# Substitutions in a minibinder for a Barnesiella protein

The target is a cyclic nucleotide-binding domain-containing protein from Barnesiella.

Target sequence: MNNYQIGAADFERLLSISKRVKFDKGEIIIEAEKVSDEIFLVESGLTRAYFWDAKGNEITEDFGVCGDFFASMFSYFKGEPAFLQYEAVTRMTLYSIRQTELEALCNESLTISNLFRTICLEQLYCLERKCKIFGKDDALNRYISLIKVRPQIVKEVPLKYIASYLGITQQSLSRLRASIKNL

Starting minibinder: SEFEDDVPLVRFAFEMMGVDSVAEILDEFGGDDSPEYRRARRVVQRLNRDGGADRDPDAIRAVAPFIEAVANR

In silico complex, binder last:
């Protein structure tokens, strides 16, 4: 859940520089190994970000829902092929914004520039949290955090992708869910 | 709630503007004089007389065409 608190003028400006696009369930929004110079803003639906480990297993890195921005950081900042693949888990409506258009708007609007800074800082925080998860938190604490911070993910995402995100099997996730209900 | 499921675009506006009511959305657009805005304002004003416009499905349905028009500008 993001709370950006942008005003009407900046809401209009952001949408006016965007292209409103739709994706059907299963369509690829950002294809891994290709350059993507767009940032996407989710109007509706659910996306997941994932990559493949050295053995070819899918690793779910994150999700995106209404109000979330997402982009390939490799492509957006460095012009490199995307690392993460983004797939529509449900039918989605998105706003696609070219990098150059967003940068121009940031130069014109302090509010939009602050929004972009907030997005970047949230990405840094998310990265540090993932480091903590690998080092300290077990799957139960990671799942409790999802429930508290991003309840829409828990409600809408198929269990197989939640399990992939937590780094556990779906059977282990079922046991975790049962243990929370008994508390 | 059910009313938010009926009009995803209004839910999106709630998320982006950080507001909890359709009246607040319309207040943010206070200088707009489009037909969609005027219609939405009339409905919300009528419903809000009794303090019931915030998440009222009729208010959301009235505001949705205005937000759609904004999104298509």
């Amino acid at each position: 859940m993001n709370n950006y608190q942008i005003g009407a003028a900046d809401f209009e400006r952001l949408l006016s520089i965007s292209k409103r696009v739709k994706f059907d369930k299963g369509e690829i929004i950002i294809e891994a190994e290709k350059v993507s110079d767009e940032i996407f803003l989710v109007e509706s639906g659910l996306t997941r970000a994932y990559f493949w480990d050295a053995k070819g297993n899918e690793i779910t890195e994150d999700f995106g829902v209404c109000g979330d921005f997402f982009a390939s950081m490799f492509s957006y900042f460095k012009g490199e092929p995307a690392f993460l693949q983004y797939e529509a888990v449900t039918r989605m409506t998105l706003y696609s914004i070219r990098q150059t258009e967003l940068e121009a708007l940031c130069n014109e609007s302090l509010t939009i520039s602050n929004l972009f800074r907030t997005i970047c800082l949230e990405q840094l925080y998310c990265l540090e949290r993932k480091c903590k998860i690998f080092g300290k938190d077990d799957a139960l604490n990671r799942y409790i955090s999802l429930i508290k911070v991003r309840p829409q993910i828990v409600k809408e995402v198929p269990l197989k992708y939640i399990a992939s995100y937590l780094g556990i099997t779906q059977q282990s996730l079922s046991r975790l869910r049962a243990s929370i209900k008994n508390l | 709630s059910e009313f938010e499921d009926d009009v995803p675009l209004v839910r999106f506006a709630f998320e982006m503007m950080g507001v909890d009511s359709v009246a607040e959305i319309l207040d943010e657009f206070g200088g707009d004089d489009s037909p969609e805005y005027r219609r939405a304002r009339r409905v919300v004003q009528r419903l809000n007389r009794d303090g019931g416009a915030d998440r009222d499905p009729d208010a959301i349905r009235a505001v949705a065409p205005f937000i759609e028009a904004v999104a298509n500008r």

Every structure and change in binding here is a prediction, not a measurement.

1. The first variant tries Ala13 to Val and Met16 to Lys, both in the binder's helix 1; predicted binding drops sharply. In the starting design, Met16 nestles among the target's Tyr4, Ile6, Phe11, Leu41 and Phe69, while Ala13 only grazes target Phe11. The variant has no reliable bound structure. Putting a charge in that greasy pocket is probably costly, though valine, a poor helix former, may contribute. The starting design remains the running best.

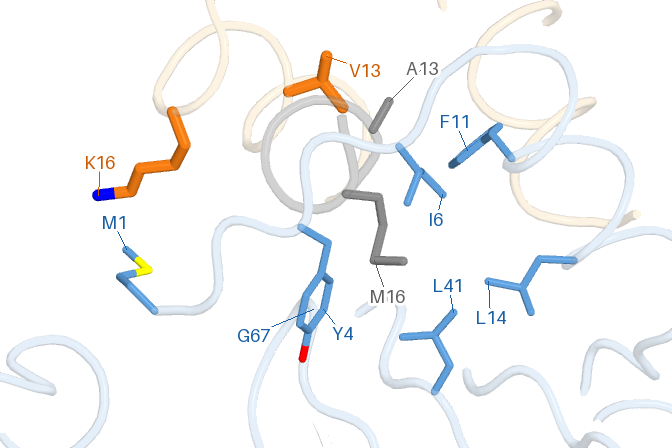
Met16 to Lys and Ala13 to Val, overlaid on the earlier pose, with old side chains gray, new ones orange, and target residues such as Tyr4, Ile6 and Phe11 blue. Here and below, any dashes link polar atoms that lie close in one sampled model; the text counts only contacts that most of the models share.

2. The variant with Glu15 to Gln, Met17 to Ala and Asp32 to His is predicted to bind less tightly than the running best. Originally, Glu15 and Met17 in helix 1 rest against the target's Cys66 and Phe11, respectively, and the loop residue Asp32 sits near the like-charged target Glu12. Easing that repulsion may not make up for losing methionine's nonpolar bulk, but the new pose is too uncertain to tell.

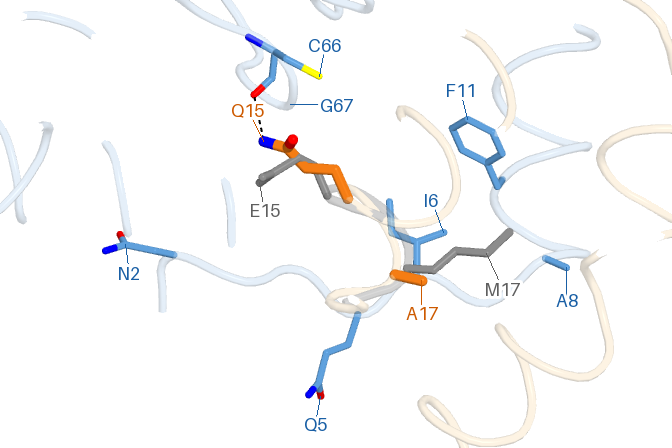
Glu15 to Gln and Met17 to Ala, with the target's Ala8, Phe11 and Cys66.

3. Let's talk about Phe12 to Ser and Met16 to Leu. Together they badly hurt modelled binding. The binder's Phe12 reaches from helix 1 to the target's Phe11, Leu15, Leu41, Val42, Glu43, Cys66 and Tyr95. A small, polar serine is unlikely to fill that space, and branched leucine may fit the neighboring pocket less well than flexible methionine. No dependable complex emerges.

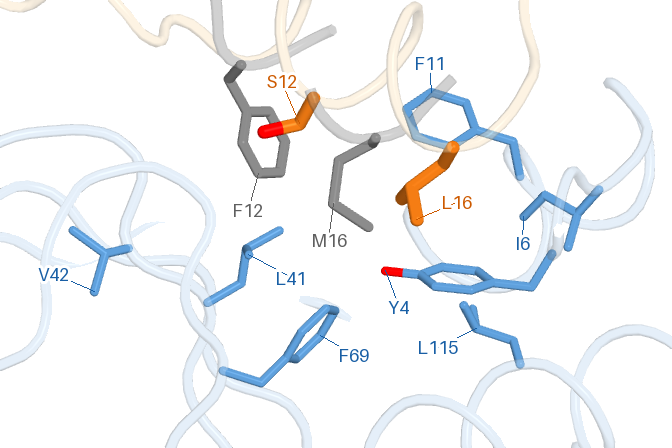
Phe12 to Ser and Met16 to Leu, among the target's Ile6, Phe11, Leu41 and Phe69.

4. This variant tries Phe12 to Tyr, Phe29 to Leu and Glu68 to Gln; computed binding falls steeply. In the running best, Phe29 in helix 2 leans on the target's Ala8 and Glu12, and Glu68 in helix 4 forms a salt bridge with target Arg20. Glutamine gives up that charge, leucine is smaller than phenylalanine, and tyrosine brings a hydroxyl into a largely nonpolar site. Any of these could explain why the binder finds no settled position.

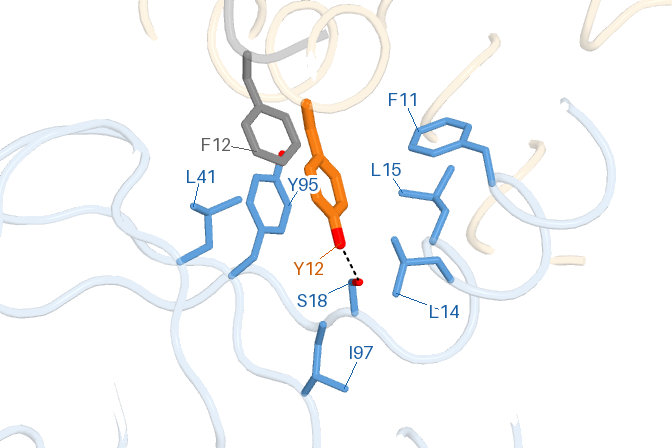
Phe12 to Tyr, with the target's Phe11, Leu15, Leu41 and Tyr95.

5. With Leu9 to Lys and Glu15 to Arg, the binder is expected to hold on far less tightly than the running best. These helix 1 positions originally touch the target's Glu43 and Cys66, respectively. A lysine near a glutamate looks attractive on paper, but there is no trustworthy pose to show such a pairing, or to separate the effects of the two substitutions.

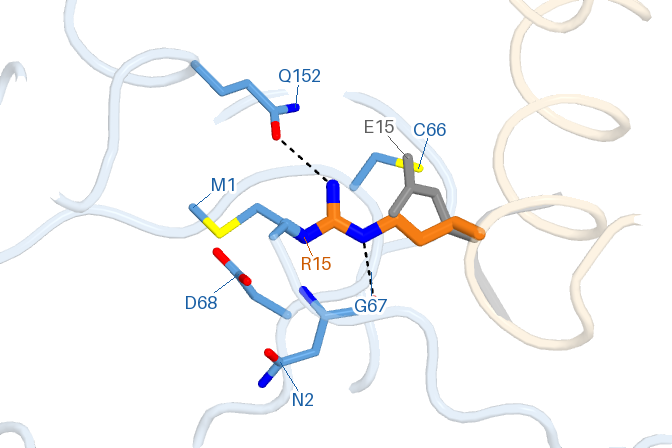
Glu15 to Arg, with the target's Cys66, Gly67 and Asp68.

6. Consider Asp32 to Ala, Asn72 to Gln and Arg73 to Trp. They do heavy damage to predicted binding. At the binder's C-terminal end, Asn72 only brushes target Arg20, but Arg73 makes a salt bridge with target Glu12. Tryptophan cannot replace that charge, which might outweigh any relief from removing the binder's Asp32. Its bulk could equally be the problem, as the variant's placement is unresolved.

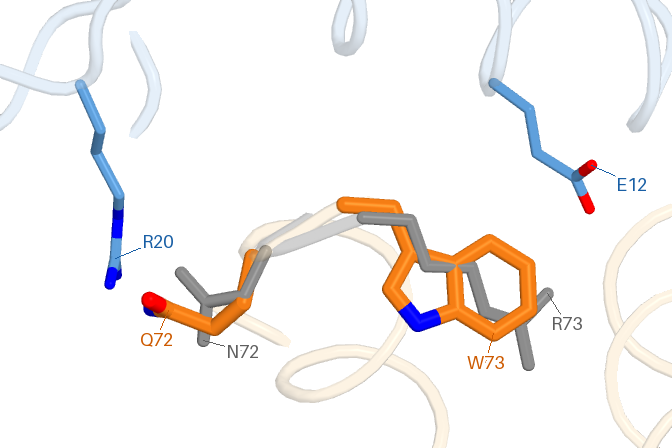
Arg73 to Trp and Asn72 to Gln, with the target's Glu12 and Arg20.

7. Next come Glu15 to Gln, Met17 to Pro and Glu68 to Tyr; binding drops a long way, by prediction. The old side chains meet the target's Cys66, Phe11 and Arg20, respectively, and the new ones cannot be located reliably. Proline lacks a backbone amide hydrogen and may distort the end of helix 1, while tyrosine removes the binder's half of a salt bridge.

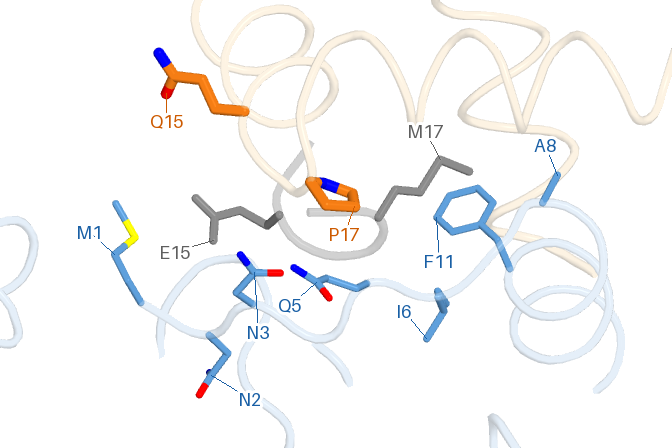
Glu15 to Gln and Met17 to Pro, overlaid on the earlier pose, with the target's Gln5, Ile6 and Phe11.

8. The variant carrying Phe12 to Met, Val70 to Thr and Arg73 to His is computed to bind much more weakly than the running best. Methionine stays nonpolar but lacks the flat ring of the binder's Phe12. Threonine adds polarity where Val70, in helix 4, meets the target's Phe11 and Glu12, and histidine is a short, mostly neutral stand-in for arginine. With no convincing pose, the lost ring is only a suspect, although every variant that replaces Phe12 fares badly.

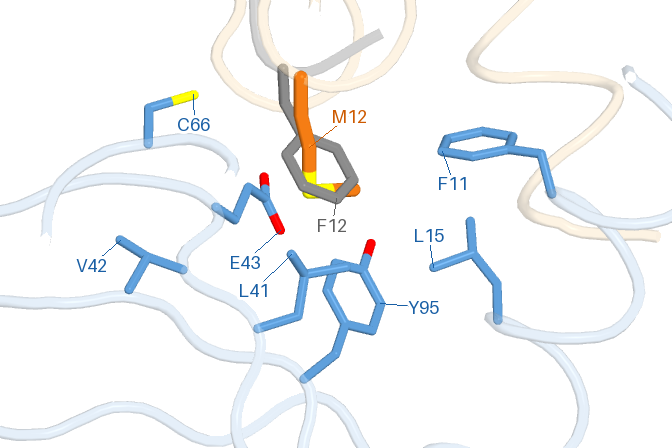
Phe12 to Met, with the target's Phe11, Leu41, Val42 and Tyr95.

9. Let's look at Arg11 to Val and Val70 to Ala. The pair greatly weakens modelled binding. The binder's Arg11, in helix 1, lies against target Cys66 and hydrogen bonds to target Gln152. Valine has neither the reach nor the side-chain donors for that, and alanine trims the contact surface of helix 4. Both losses may count, though the resulting complex is too ill-defined to confirm it.

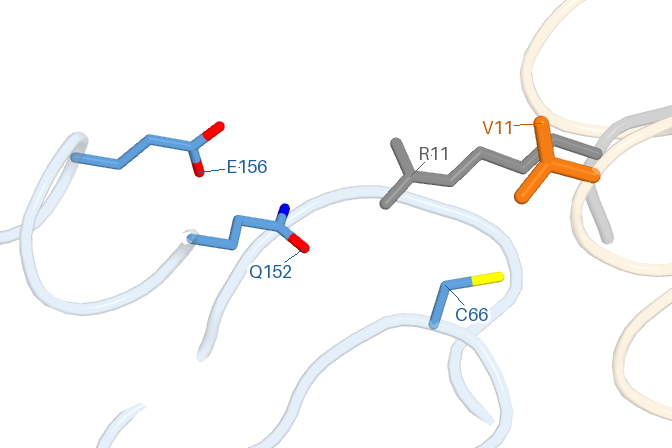
Arg11 to Val, with the target's Cys66, Gln152 and Glu156.

10. This variant tries Pro8 to Asn and Glu28 to Ala; predicted binding rises sharply. In helix 1, Pro8 only skims the target's Glu43 and Ser44, whereas Asn8 settles against Ser44. Position 28, in helix 2, has only a glancing contact with target Ala8 before and after. Elsewhere, the binder's Ala71 gains contact with target Tyr95, and target Glu12 no longer touches binder Phe29 or sits close to binder Asp32. Less charge repulsion and a helix freed of proline are plausible reasons, but neither substitution is tested alone. Both carry forward in the new running best.

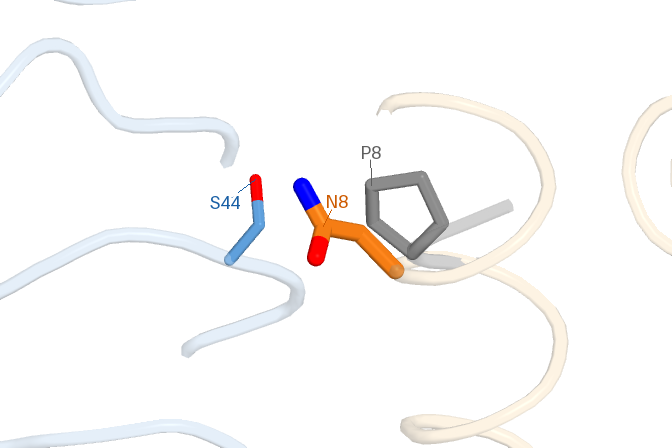
Pro8 to Asn, with the target's Ser44.

11. With Phe29 to Asn and Arg73 to Gln, the binder is predicted to bind about as tightly as the running best. Phe29's contact with target Ala8 and Arg73's salt bridge to target Glu12 both disappear, and neither replacement finds a lasting partner. A backbone hydrogen bond to target Gln5 is lost at binder Met16, while binder Phe14 gains one. The two old side chains therefore seem dispensable in this setting. Neither substitution is kept.

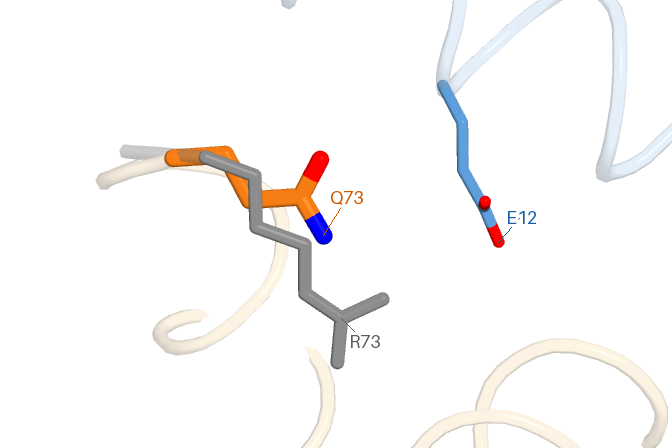
Arg73 to Gln, with the target's Glu12.

12. Let's turn to Leu9 to Ile, Arg11 to Pro and Glu15 to Leu. They severely hurt computed binding. In the running best, Leu9 meets target Glu43 and Glu15 meets target Cys66, which Arg11 now hardly reaches. The variant yields no credible bound arrangement. A proline within helix 1, right beside the binder's Phe12, could disrupt the main binding helix, though the other substitutions may share the blame.

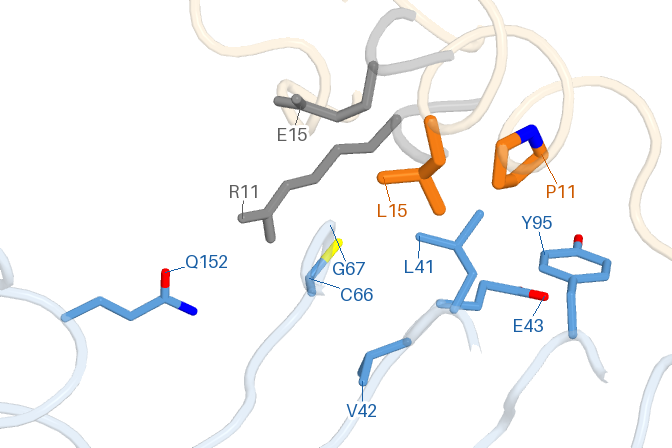
Glu15 to Leu and Arg11 to Pro, with the target's Glu43, Cys66 and Gln152.

13. Next come Glu15 to Arg, Gly30 to Glu and Pro65 to Arg; binding rises, by prediction. The binder's Arg15 keeps the contact with target Cys66, adds a hydrogen bond to that residue's backbone, and bonds backbone to backbone with target Tyr4, as binder Gly18 now does too. Meanwhile, binder Met16 loses its bond to target Gln5, and binder Val70 leaves target Phe11.

Glu30 in a loop and Arg65 in helix 4, like their predecessors, make no persistent target contact. That points toward Arg15, though removing a helical proline could help indirectly. Arg15 also appears in variant 5, so its partner there, Lys9, or the different background may account for that drop. All three substitutions join the running best.

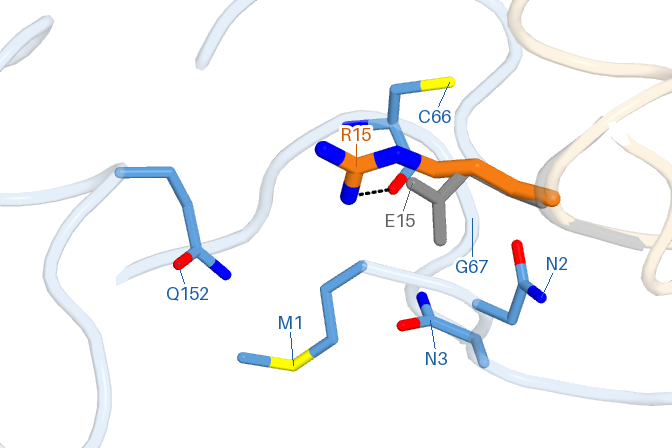
Glu15 to Arg, with the target's Asn3, Cys66 and Gly67.

14. The variant with Arg15 to Lys and Ile67 to Pro is modelled as binding far less tightly than the running best. Lysine keeps the charge but may not reproduce arginine's hydrogen bonding near target Cys66. Proline removes Ile67's side chain from beside target Phe11 and probably disturbs helix 4. The binder cannot be placed with confidence, and the two effects remain entangled, so the running best stands.

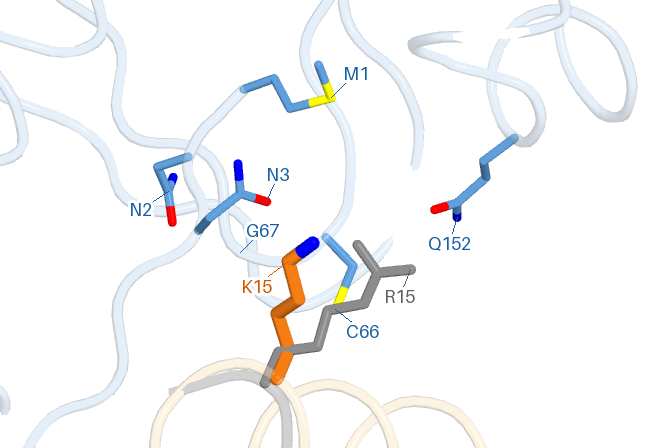
Arg15 to Lys, with the target's Asn3, Cys66 and Gly67.

15. Let's talk about Met16 to Trp, Met17 to Leu and Val70 to Asn. They hurt predicted binding by a wide margin. Trp16 keeps methionine's partners and also reaches the target's Leu14, Leu115 and Phe116. Leu17 retains target Phe11 but loses target Ala8, and Asn70 adds a hydrogen bond to target Glu12. The binder's Asp5 also gains a salt bridge with target Lys22.

However, binder Leu9 comes away from target Glu43, and binder Phe12 from the target's Val42 and Cys66. The bulky tryptophan may push helix 1 out of its seat, but the contacts alone do not explain so large a drop. These substitutions are left behind.

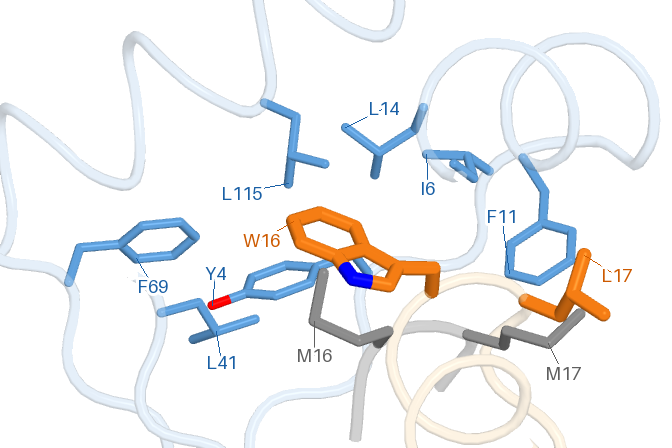
Met16 to Trp and Met17 to Leu, among the target's Tyr4, Phe11, Leu14 and Leu115.

The overall best is variant 13, which is predicted to bind far better than the start and has a confidently modelled interface. It carries Pro8 to Asn, Glu15 to Arg, Glu28 to Ala, Gly30 to Glu and Pro65 to Arg.

Final sequence: SEFEDDVNLVRFAFRMMGVDSVAEILDAFEGDDSPEYRRARRVVQRLNRDGGADRDPDAIRAVARFIEAVANR

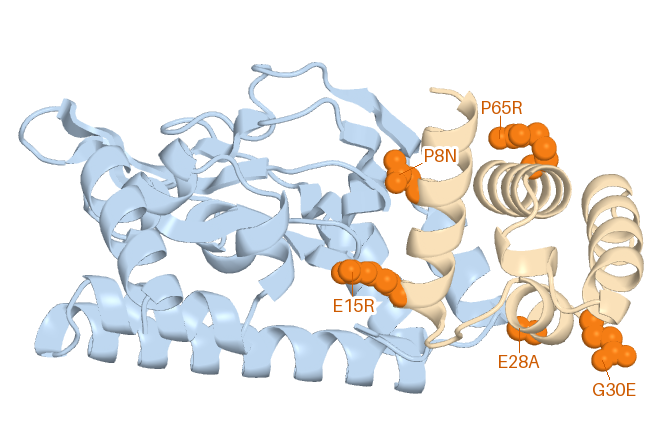
The whole final complex, with the target pale blue, the binder pale orange, and side chains that differ from the start as orange spheres.

So what does this target want? The predictions favor an intact helix 1 with two nonpolar anchors: phenylalanine at binder position 12, against the target's Phe11, Leu41 and Tyr95, and a slim, flexible methionine at 16, in the pocket around the target's Tyr4, Ile6 and Phe69. The best combination also has asparagine at 8 beside target Ser44, leucine at 9 on target Glu43, and arginine at 15 by target Cys66, with backbone hydrogen bonds to the target's Tyr4 and Ile6.

Around that core, the binder's nonpolar Met17, Phe29 and Ile67 cover target Phe11, and its Asp5, Glu68 and Arg73 pair with the target's Arg91, Arg20 and Glu12, respectively. Some of this rim looks negotiable, since replacing Phe29 and Arg73 together leaves predicted binding about level in an earlier design.

Because the substitutions always come in groups, the warnings are inferences. The predictions disfavor replacing either anchor and putting new prolines into the contacting helices, whereas both improved variants remove a proline and a glutamate. They also favor preserving the fit of helix 1 over adding bulk for the sake of extra contacts.